# A helical minibinder against cob(I)yrinic acid a,c-diamide adenosyltransferase

The binder covers a helical surface of cob(I)yrinic acid a,c-diamide adenosyltransferase from Veillonellaceae. Alanines and a leucine form a nonpolar patch there, bordered by glutamine, asparagine and arginines. The binder is a 65-residue minibinder that meets this surface with two helices. All structures and binding outcomes described here are computed, and none is measured.

Target sequence: MDTGFIHIYYGNGKGKTTAAVGLAVRCAGRGGQVWFAQFLKAGNTGELTIFSRIPEITVWRAGGPSKFTSQMTAAERLQTAARQNRLWRRLLHHCHEAPPDLLVLDELLVAMSLGFIPEKEIIRFFHTKPPQTEIVLTGHTPSRKLLAAADYISQITAVKHPFTRGIPARIGIEK

Starting binder sequence: NLPSVDEFYDRALEALDRLDAIQRLIEGFGPDSPIAKRAKEILDGFRDVLAALGKEYFRQVAEAQ

Modelled complex:
């Protein structure tokens, strides 16, 4: 029986979600069941169109605001937190009932850093997850506790980026 | 006794989603119309009340631990 490992993709560079998408496709291509969960994202991203055509990949979405968290009212922040926690609770419940081979938790670490998902619940899940389930988390720099709990750690650092020249996110590339 | 955090989030989300639905209904008459603008002001007042209740709920959860 294979043991599932824990991956963290973090940093300020381009590629965290793209790497997780690549792993999801690889796993699905070998017949693995994949759950691709998106925290915080409001709009549709290009990969979701392709995922809808792949039976092995199930997409989970919390929904999110169309604005930065610094621009949210207190009510918008409460609504956002409630949506992230609902997704998290549902993922935990269904994972224990009928686990996937790969669980991608895209932007979960961002949701944690913004105070929407408690760190101790993520740590608890690492210890209580089905043993065969491979996990990928993406987001901002994790705590020492999270880093110590992971088996693979990949830091993506922006060495050069067009944003410094004022070029915004482009459809099909960044979103 | 305080409701669980999960129960609180479920009820808060239901309330906020219903306020959004009411706002969308009224905006169907014209999102820039005077009635849609007034409805948004009134609904924002309710959103402020819900946010304040949420802050109080979490304050009480922290004290109970």
């Amino acid at each position: 029986m294979d043991t599932g490992f824990i991956h963290i993709y973090y940093g300020n560079g381009k590629g965290k979600t793209t790497a997780a998408v690549g792993l999801a496709v690889r796993c699905a291509g070998r017949g693995g069941q994949v759950w691709f969960a998106q925290f915080l994202k409001a709009g549709n991203t290009g990969e979701l169109t392709i995922f809808s055509r792949i039976p092995e990949i199930t997409v989970w979405r919390a929904g999110g605001p169309s604005k930065f968290t610094s621009q949210m009212t207190a009510a918008e922040r409460l609504q956002t937190a409630a949506r992230q926690n609902r997704l998290w609770r549902r993922l935990l419940h269904h994972c224990h009932e009928a686990p996937p081979d790969l669980l991608v938790l895209d932007e979960l670490l961002v949701a944690m850093s913004l105070g929407f998902i408690p760190e101790k619940e993520i740590i608890r899940f690492f210890h209580t997850k089905p043993p065969q389930t491979e996990i990928v988390l993406t987001g901002h720099t994790p705590s020492r506790k999270l880093l110590a709990a992971a088996d693979y750690i990949s830091q993506i650092t922006a060495v050069k980026h067009p944003f410094t020249r004022g070029i915004p996110a482009r459809i099909g590339i960044e979103k | 006794n305080l409701p669980s955090v999960d129960e609180f989030y479920d009820r808060a989300l239901e309330a906020l989603d219903r306020l959004d639905a009411i706002q969308r209904l009224i905006e169907g008459f014209g999102p820039d119309s005077p009635i849609a603008k007034r409805a948004k002001e009134i609904l924002d007042g309710f959103r402020d009340v819900l946010a304040a209740l949420g802050k109080e709920y979490f304050r009480q959860v922290a004290e109970a631990q």

Binder helix 1 runs along the target from Leu78 to Arg89, while helix 2 covers target Ala74 and Ala75. Each variant is made from, and compared with, the template, meaning the best design so far. The starting binder is the first template.

## Helix 1 along the target surface

The first variant is Leu16Pro/Asp20Thr/Arg47Met. In the template, binder Leu16 lies against target Leu78 and Gln79, Asp20 hydrogen-bonds to Gln79, and Arg47 on helix 2 rests on target Ala75. Predicted binding is far weaker, and the variant has no reliable placement on the target. Proline in mid-helix probably disrupts the backbone, although its effect cannot be separated from those of the other mutations.

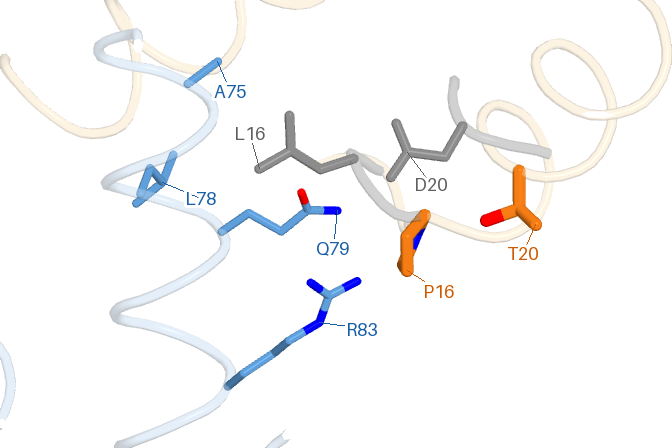
Leu16Pro and Asp20Thr are overlaid on the template's pose near target Ala75, Leu78, Gln79 and Arg83, with old side chains gray, new ones orange and target residues blue. Dashes in these pictures mark polar contacts in a single prediction; some don't hold up in repeat predictions, and the text doesn't count them.

Ala12Ser/Leu13Phe/Asp17Gln alters the middle of helix 1. Binder Ala12 touches target Leu78, Leu13 sits against Ala82, Arg83 and Arg86, and Asp17 makes a hydrogen bond to Gln79 and a salt bridge to Arg83. Predicted affinity decreases sharply, and the bound arrangement is uncertain. A hydroxyl beside leucine, a bulkier side chain among the arginines and the loss of a negative charge may each contribute.

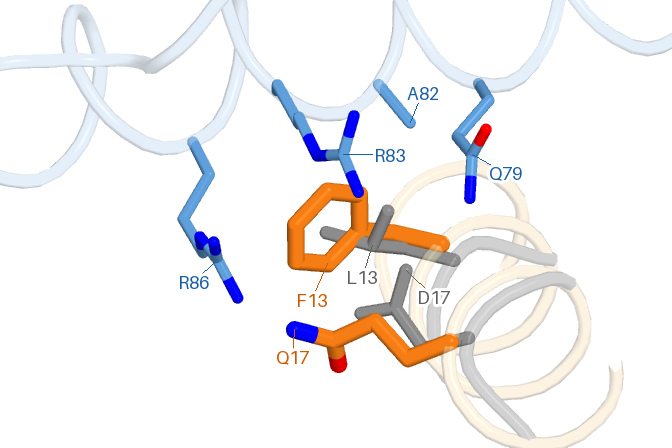
Leu13Phe and Asp17Gln are superimposed on the template's pose beside target Gln79, Ala82, Arg83 and Arg86.

Asp6Glu lengthens an acidic side chain near the start of helix 1, where it contacts target Arg89. Predicted affinity is essentially unchanged, so the template keeps aspartate. The glutamate touches the same arginine, which suggests that this edge of the interface has room for either acid.

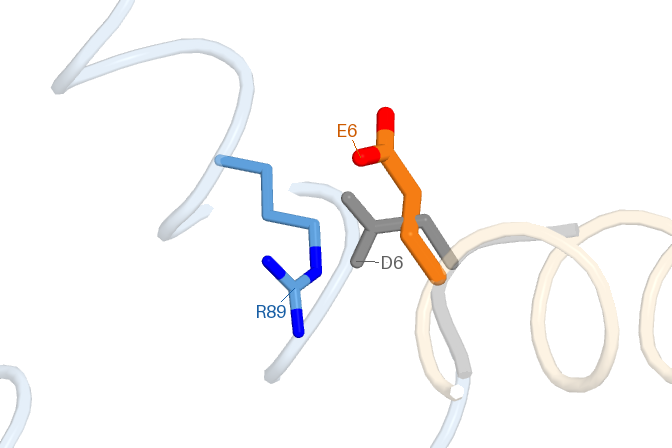
Asp6Glu is shown with target Arg89.

## Both helices around target Leu78

Leu50Ile changes a helix 2 residue that only grazes target Leu78. The variant comes out far ahead in the prediction and becomes the template. Ile50 makes the same marginal contact, so its own contacts do not explain the gain. Isoleucine branches closer to the backbone and may adjust how the binder's helices fit together. In the new template, binder Asp6 also forms a salt bridge with target Arg89.

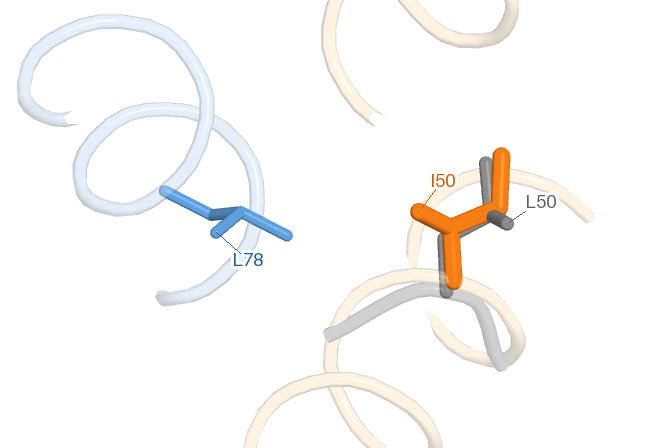
Leu50Ile is shown next to target Leu78.

In Tyr9Phe/Asp10Glu/Asp17Pro, all the mutations fall on helix 1. Binder Tyr9 spreads over target Leu78, Ala81, Ala82 and Asn85, Asp10 pairs with Arg89, and Asp17 engages Gln79 and Arg83. Predicted affinity is much lower, with no dependable model of the complex. The first two mutations are chemically conservative, so the likeliest cause is the proline, which both removes a charge and interrupts helical hydrogen bonding. It is not tested alone, however.

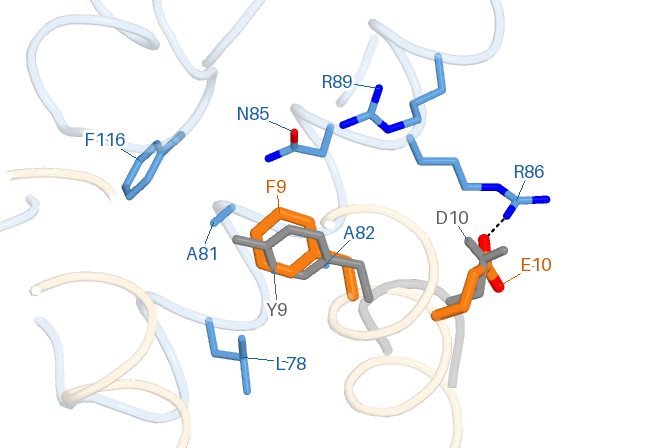
Tyr9Phe and Asp10Glu appear with target residues including Leu78, Ala81, Ala82, Asn85 and Arg89.

Asp6Pro/Ala12Ile/Leu13Phe replaces the binder's outermost acid on target Arg89, its alanine on Leu78, and its leucine on Ala82, Arg83 and Arg86. This variant falls far behind in the prediction, and its position on the target is unresolved. The larger side chains at 12 and 13 could hold the helices of binder and target apart, while proline gives up a salt bridge.

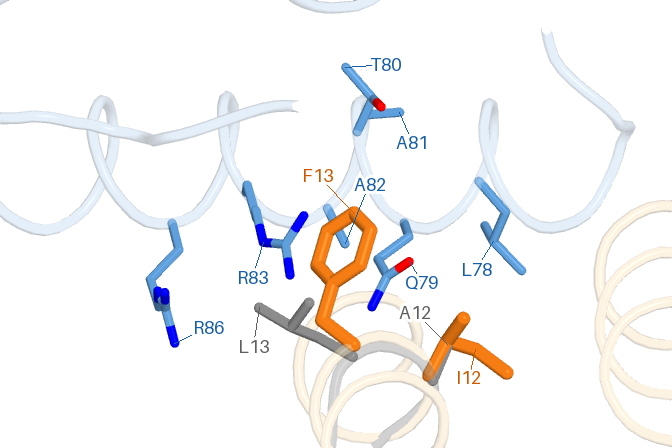
Leu13Phe and Ala12Ile are laid onto the template's pose, with target Leu78 through Arg83 and Arg86 drawn.

## The patch from target Ala74 to Gln79

Ala51Met enlarges the helix 2 residue that faces target Ala74 and Ala75. This mutation alone makes predicted binding far weaker and leaves no well-defined complex. Alanines facing one another let two backbones approach closely, and methionine probably does not fit in the space between them.

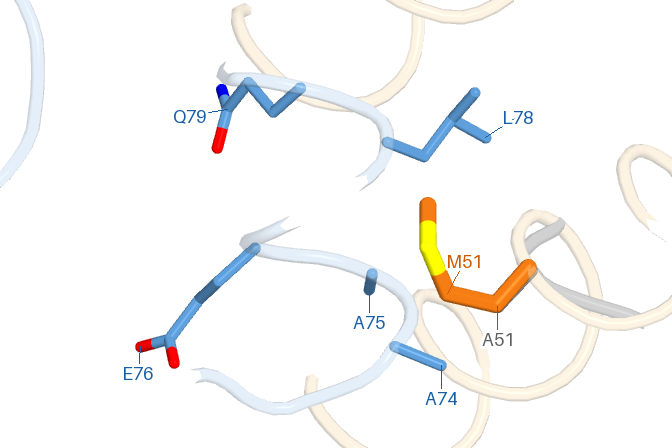
Ala51Met is placed on the template's pose near target Ala74, Ala75, Glu76, Leu78 and Gln79.

Leu16Ser puts a small polar residue where the binder's leucine lies against target Leu78 and Gln79. Predicted affinity decreases greatly, and no new contacts can be assigned with confidence. Because the mutation stands alone, the loss belongs to position 16. Serine is presumably too short and too polar to cover the target's leucine.

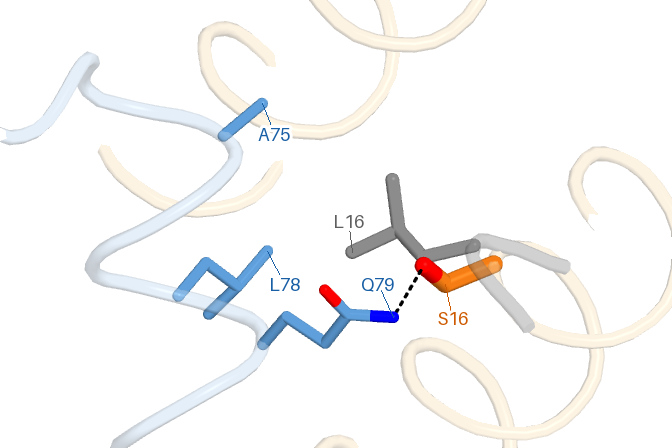
Leu16Ser is shown with target Ala75, Leu78 and Gln79.

Asp20Leu/Arg47Val/Ala51Tyr involves both helices. Binder Asp20 hydrogen-bonds to target Gln79, Arg47 leans on Ala75, and Ala51 meets Ala74 and Ala75. Predicted binding is much weaker, without a trustworthy bound structure. Crowding by tyrosine would agree with the Ala51Met result, though the lost hydrogen bond and the shorter side chain at 47 may also matter.

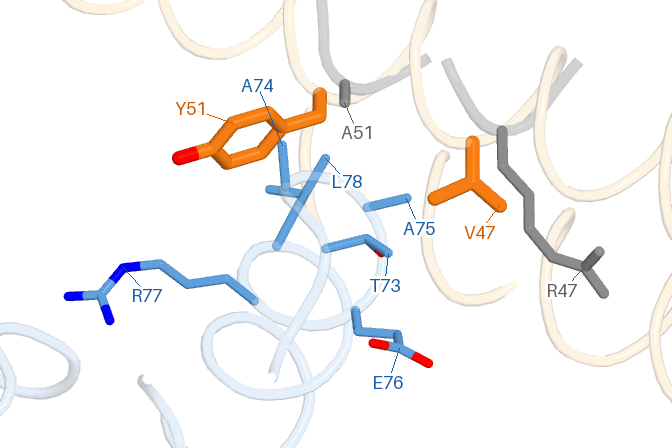
Ala51Tyr and Arg47Val are overlaid on the template's pose beside target Thr73 through Leu78.

Leu16Phe substitutes an aromatic ring for the binder leucine that contacts target Leu78 and Gln79. Predicted affinity stays about level, and the template retains leucine. Phe16 keeps both partners and also reaches target Ala75. Elsewhere, binder Ala12 loses touch with Leu78, and Asp17 loses its hydrogen bond to Gln79 and its salt bridge to Arg83. The ring appears to supply the nonpolar cover that serine lacks, but its added contact may be offset by these losses.

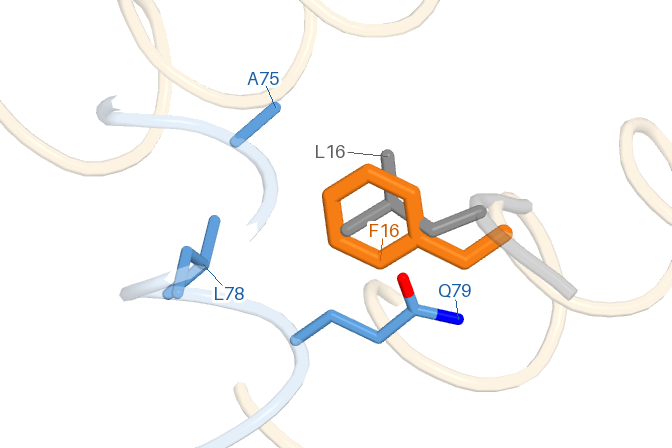
Leu16Phe is drawn beside target Ala75, Leu78 and Gln79.

## The nonpolar center and the surrounding scaffold

Tyr9Phe/Ala12Ser/Ile50Met changes binder residues grouped around target Leu78. Tyr9 covers it along with Ala81, Ala82 and Asn85, Ala12 sits against it, and Ile50 brushes it. Predicted affinity is far lower, and the binder's placement becomes unreliable. The cause could be the missing tyrosine hydroxyl, a polar serine in a nonpolar contact, or flexible methionine at a position already shown to be sensitive.

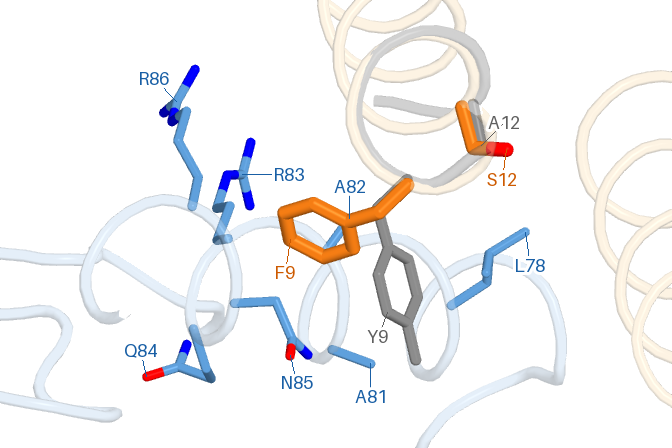
Tyr9Phe and Ala12Ser are superimposed on the template's pose with target Leu78 and Ala81 through Arg86.

Leu13Met/Arg47Thr/Ala51Thr exchanges the binder leucine on target Ala82, Arg83 and Arg86, together with the helix 2 residues over Ala74 and Ala75. The variant comes out far behind in the prediction, with no settled binding geometry. Branched threonine may be too large for position 51, but the other two mutations could share the responsibility.

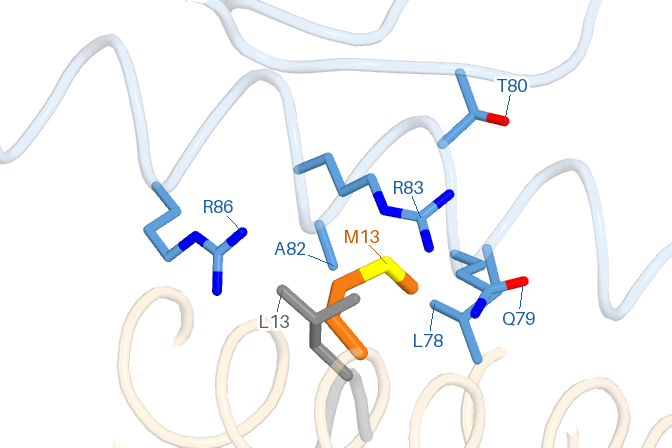
Leu13Met is laid onto the template's pose among target residues including Gln79, Ala82, Arg83 and Arg86.

Glu41Ala/Leu53Ile/Glu63Ala affects helix 2 residues that have no persistent contact with the target. Predicted affinity increases, and all three mutations join Ile50 in the template. The new residues make no lasting target contact either, so the contacts offer no explanation. Alanine favors helices and isoleucine could alter internal packing, which makes an indirect effect on the fold plausible, but no single mutation can be credited.

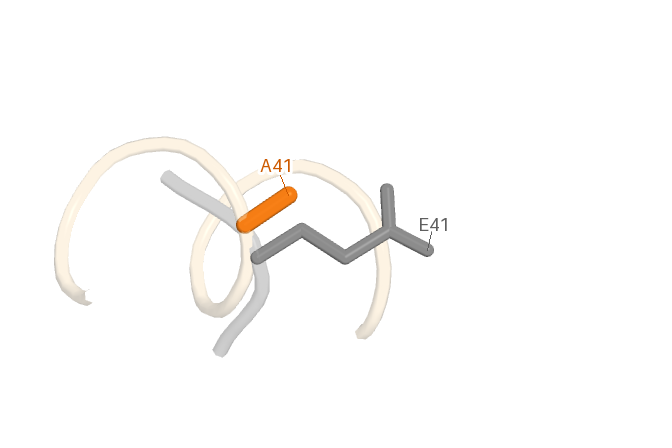
Glu41Ala is shown, with no target residue near enough to draw.

Tyr9Thr/Asp10Gln/Leu16Trp acts on helix 1, where Tyr9 spans target Leu78, Ala81, Ala82 and Asn85, Asp10 forms a salt bridge with Arg89, and Leu16 meets Leu78 and Gln79. Predicted binding is far weaker, and the modelled complex is too uncertain to interpret. Threonine probably covers less surface than the tyrosine ring, glutamine lacks the charge to pair with arginine, and tryptophan may exceed the space that accepts phenylalanine.

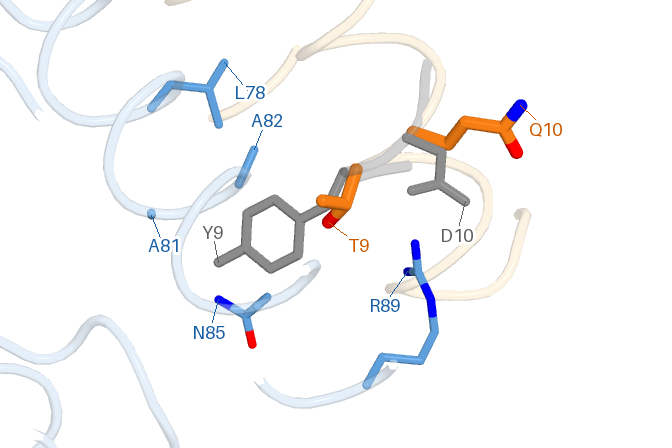
Tyr9Thr and Asp10Gln are placed on the template's pose near target Leu78, Ala81, Ala82, Asn85 and Arg89.

Tyr9Ile/Leu16Ile/Phe58Asp replaces the same binder tyrosine and leucine that flank target Leu78, plus a helix 2 phenylalanine that only just reaches it. Predicted affinity decreases steeply, and no clear binding mode emerges. Isoleucine is nonpolar but may have the wrong shape at 9 and 16, while aspartate at 58 could bring a charge into nonpolar surroundings.

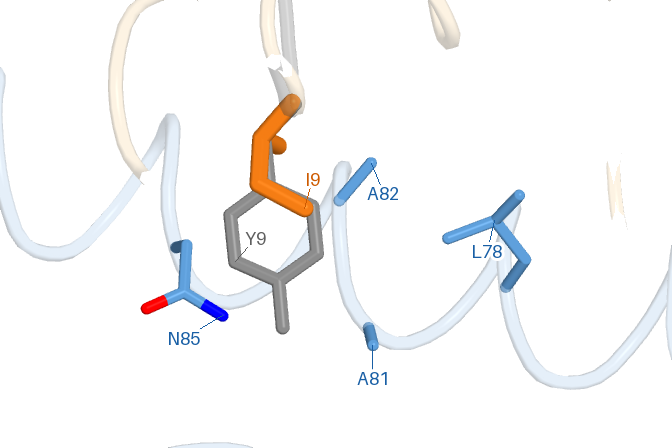
Tyr9Ile is overlaid on the template's pose with target Leu78, Ala81, Ala82 and Asn85.

Ile26Ala/Ala39Val/Asp48Asn changes one residue late in helix 1 and two in helix 2, none of which touches the target consistently. Predicted binding is stronger, and this variant becomes the template. The replacements also lack steady target contacts, which leaves the gain unexplained at the interface. A smaller side chain at 26 and a larger one at 39 might repack the region near the turn, and removing the charge at 48 might contribute as well.

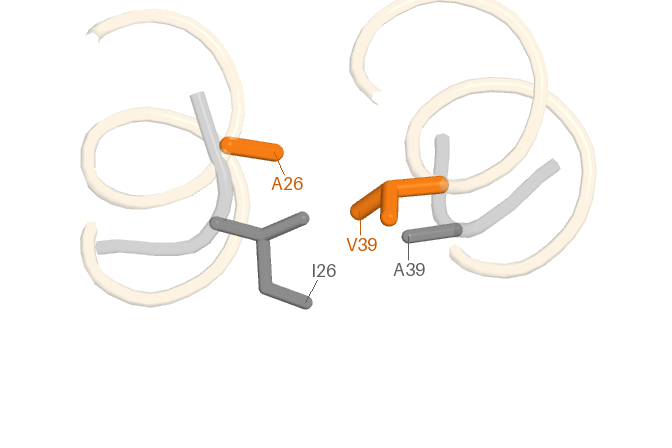
Ile26Ala and Ala39Val are shown, with no target residue within drawing distance.

## The polar contacts at target Gln79 and Arg83

Asp17Leu/Asp20Asn/Ile50Met replaces two binder acids and the isoleucine that skims target Leu78. Both aspartates hydrogen-bond to target Gln79, and Asp17 also pairs with Arg83. Predicted affinity is much lower, no bound orientation is well supported, and the template is kept. Losing the acids plausibly undoes this polar network, although methionine at 50 could also be responsible.

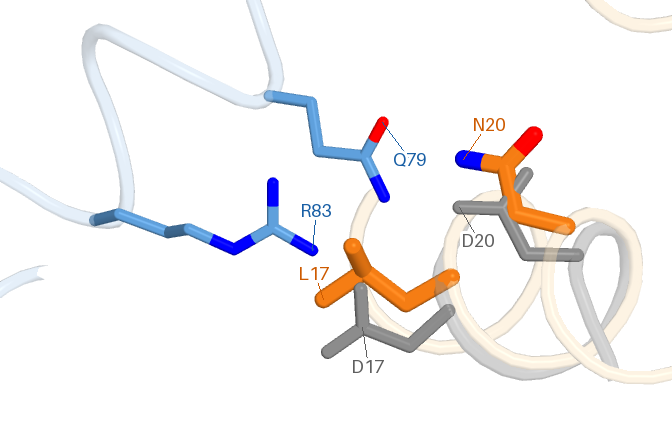
Asp17Leu and Asp20Asn are superimposed on the template's pose beside target Gln79 and Arg83.

## The whole interface

The best design of the series is Ile26Ala/Ala39Val/Glu41Ala/Asp48Asn/Leu50Ile/Leu53Ile/Glu63Ala. Its predicted affinity is far higher than that of the starting binder, and its interface is modelled with confidence.

Final binder sequence: NLPSVDEFYDRALEALDRLDAIQRLAEGFGPDSPIAKRVKAILDGFRNVIAAIGKEYFRQVAAAQ

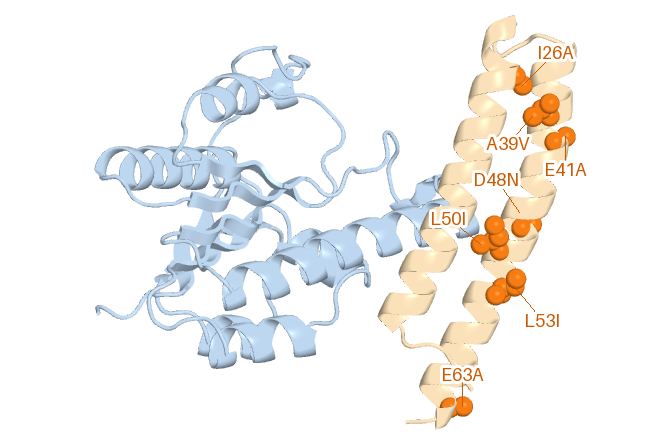
The final complex is shown with the target pale blue, the binder pale orange, and the side chains that differ from the start as orange spheres.

The predictions favor a nonpolar stripe on binder helix 1 over target Leu78, Ala81 and Ala82, made of a broad aromatic Tyr9, a small Ala12, and leucines at 13 and 16. The evidence is most direct at 16, where phenylalanine is tolerated and serine is not. Acids flank the stripe, with Asp6 and Asp10 facing target Arg89, Asp17 facing Gln79 and Arg83, and Asp20 facing Gln79. Glutamate serves about equally well at 6. On helix 2, Arg47 and a small Ala51 cover the target's Ala74 and Ala75 end of the site. Positions 9, 10, 12, 13, 17, 20 and 47 change only in combinations, so their individual preferences remain inferences.

The predictions disfavor bulk at 51, a small polar residue at 16, and combinations that put proline into helix 1 or remove its interface acids. Every gain in predicted affinity comes from residues with little or no target contact, namely isoleucine at 50 and the two sets of scaffold mutations. The favored binder therefore keeps its close-fitting nonpolar center and acidic border intact, and is refined in the positions that support them.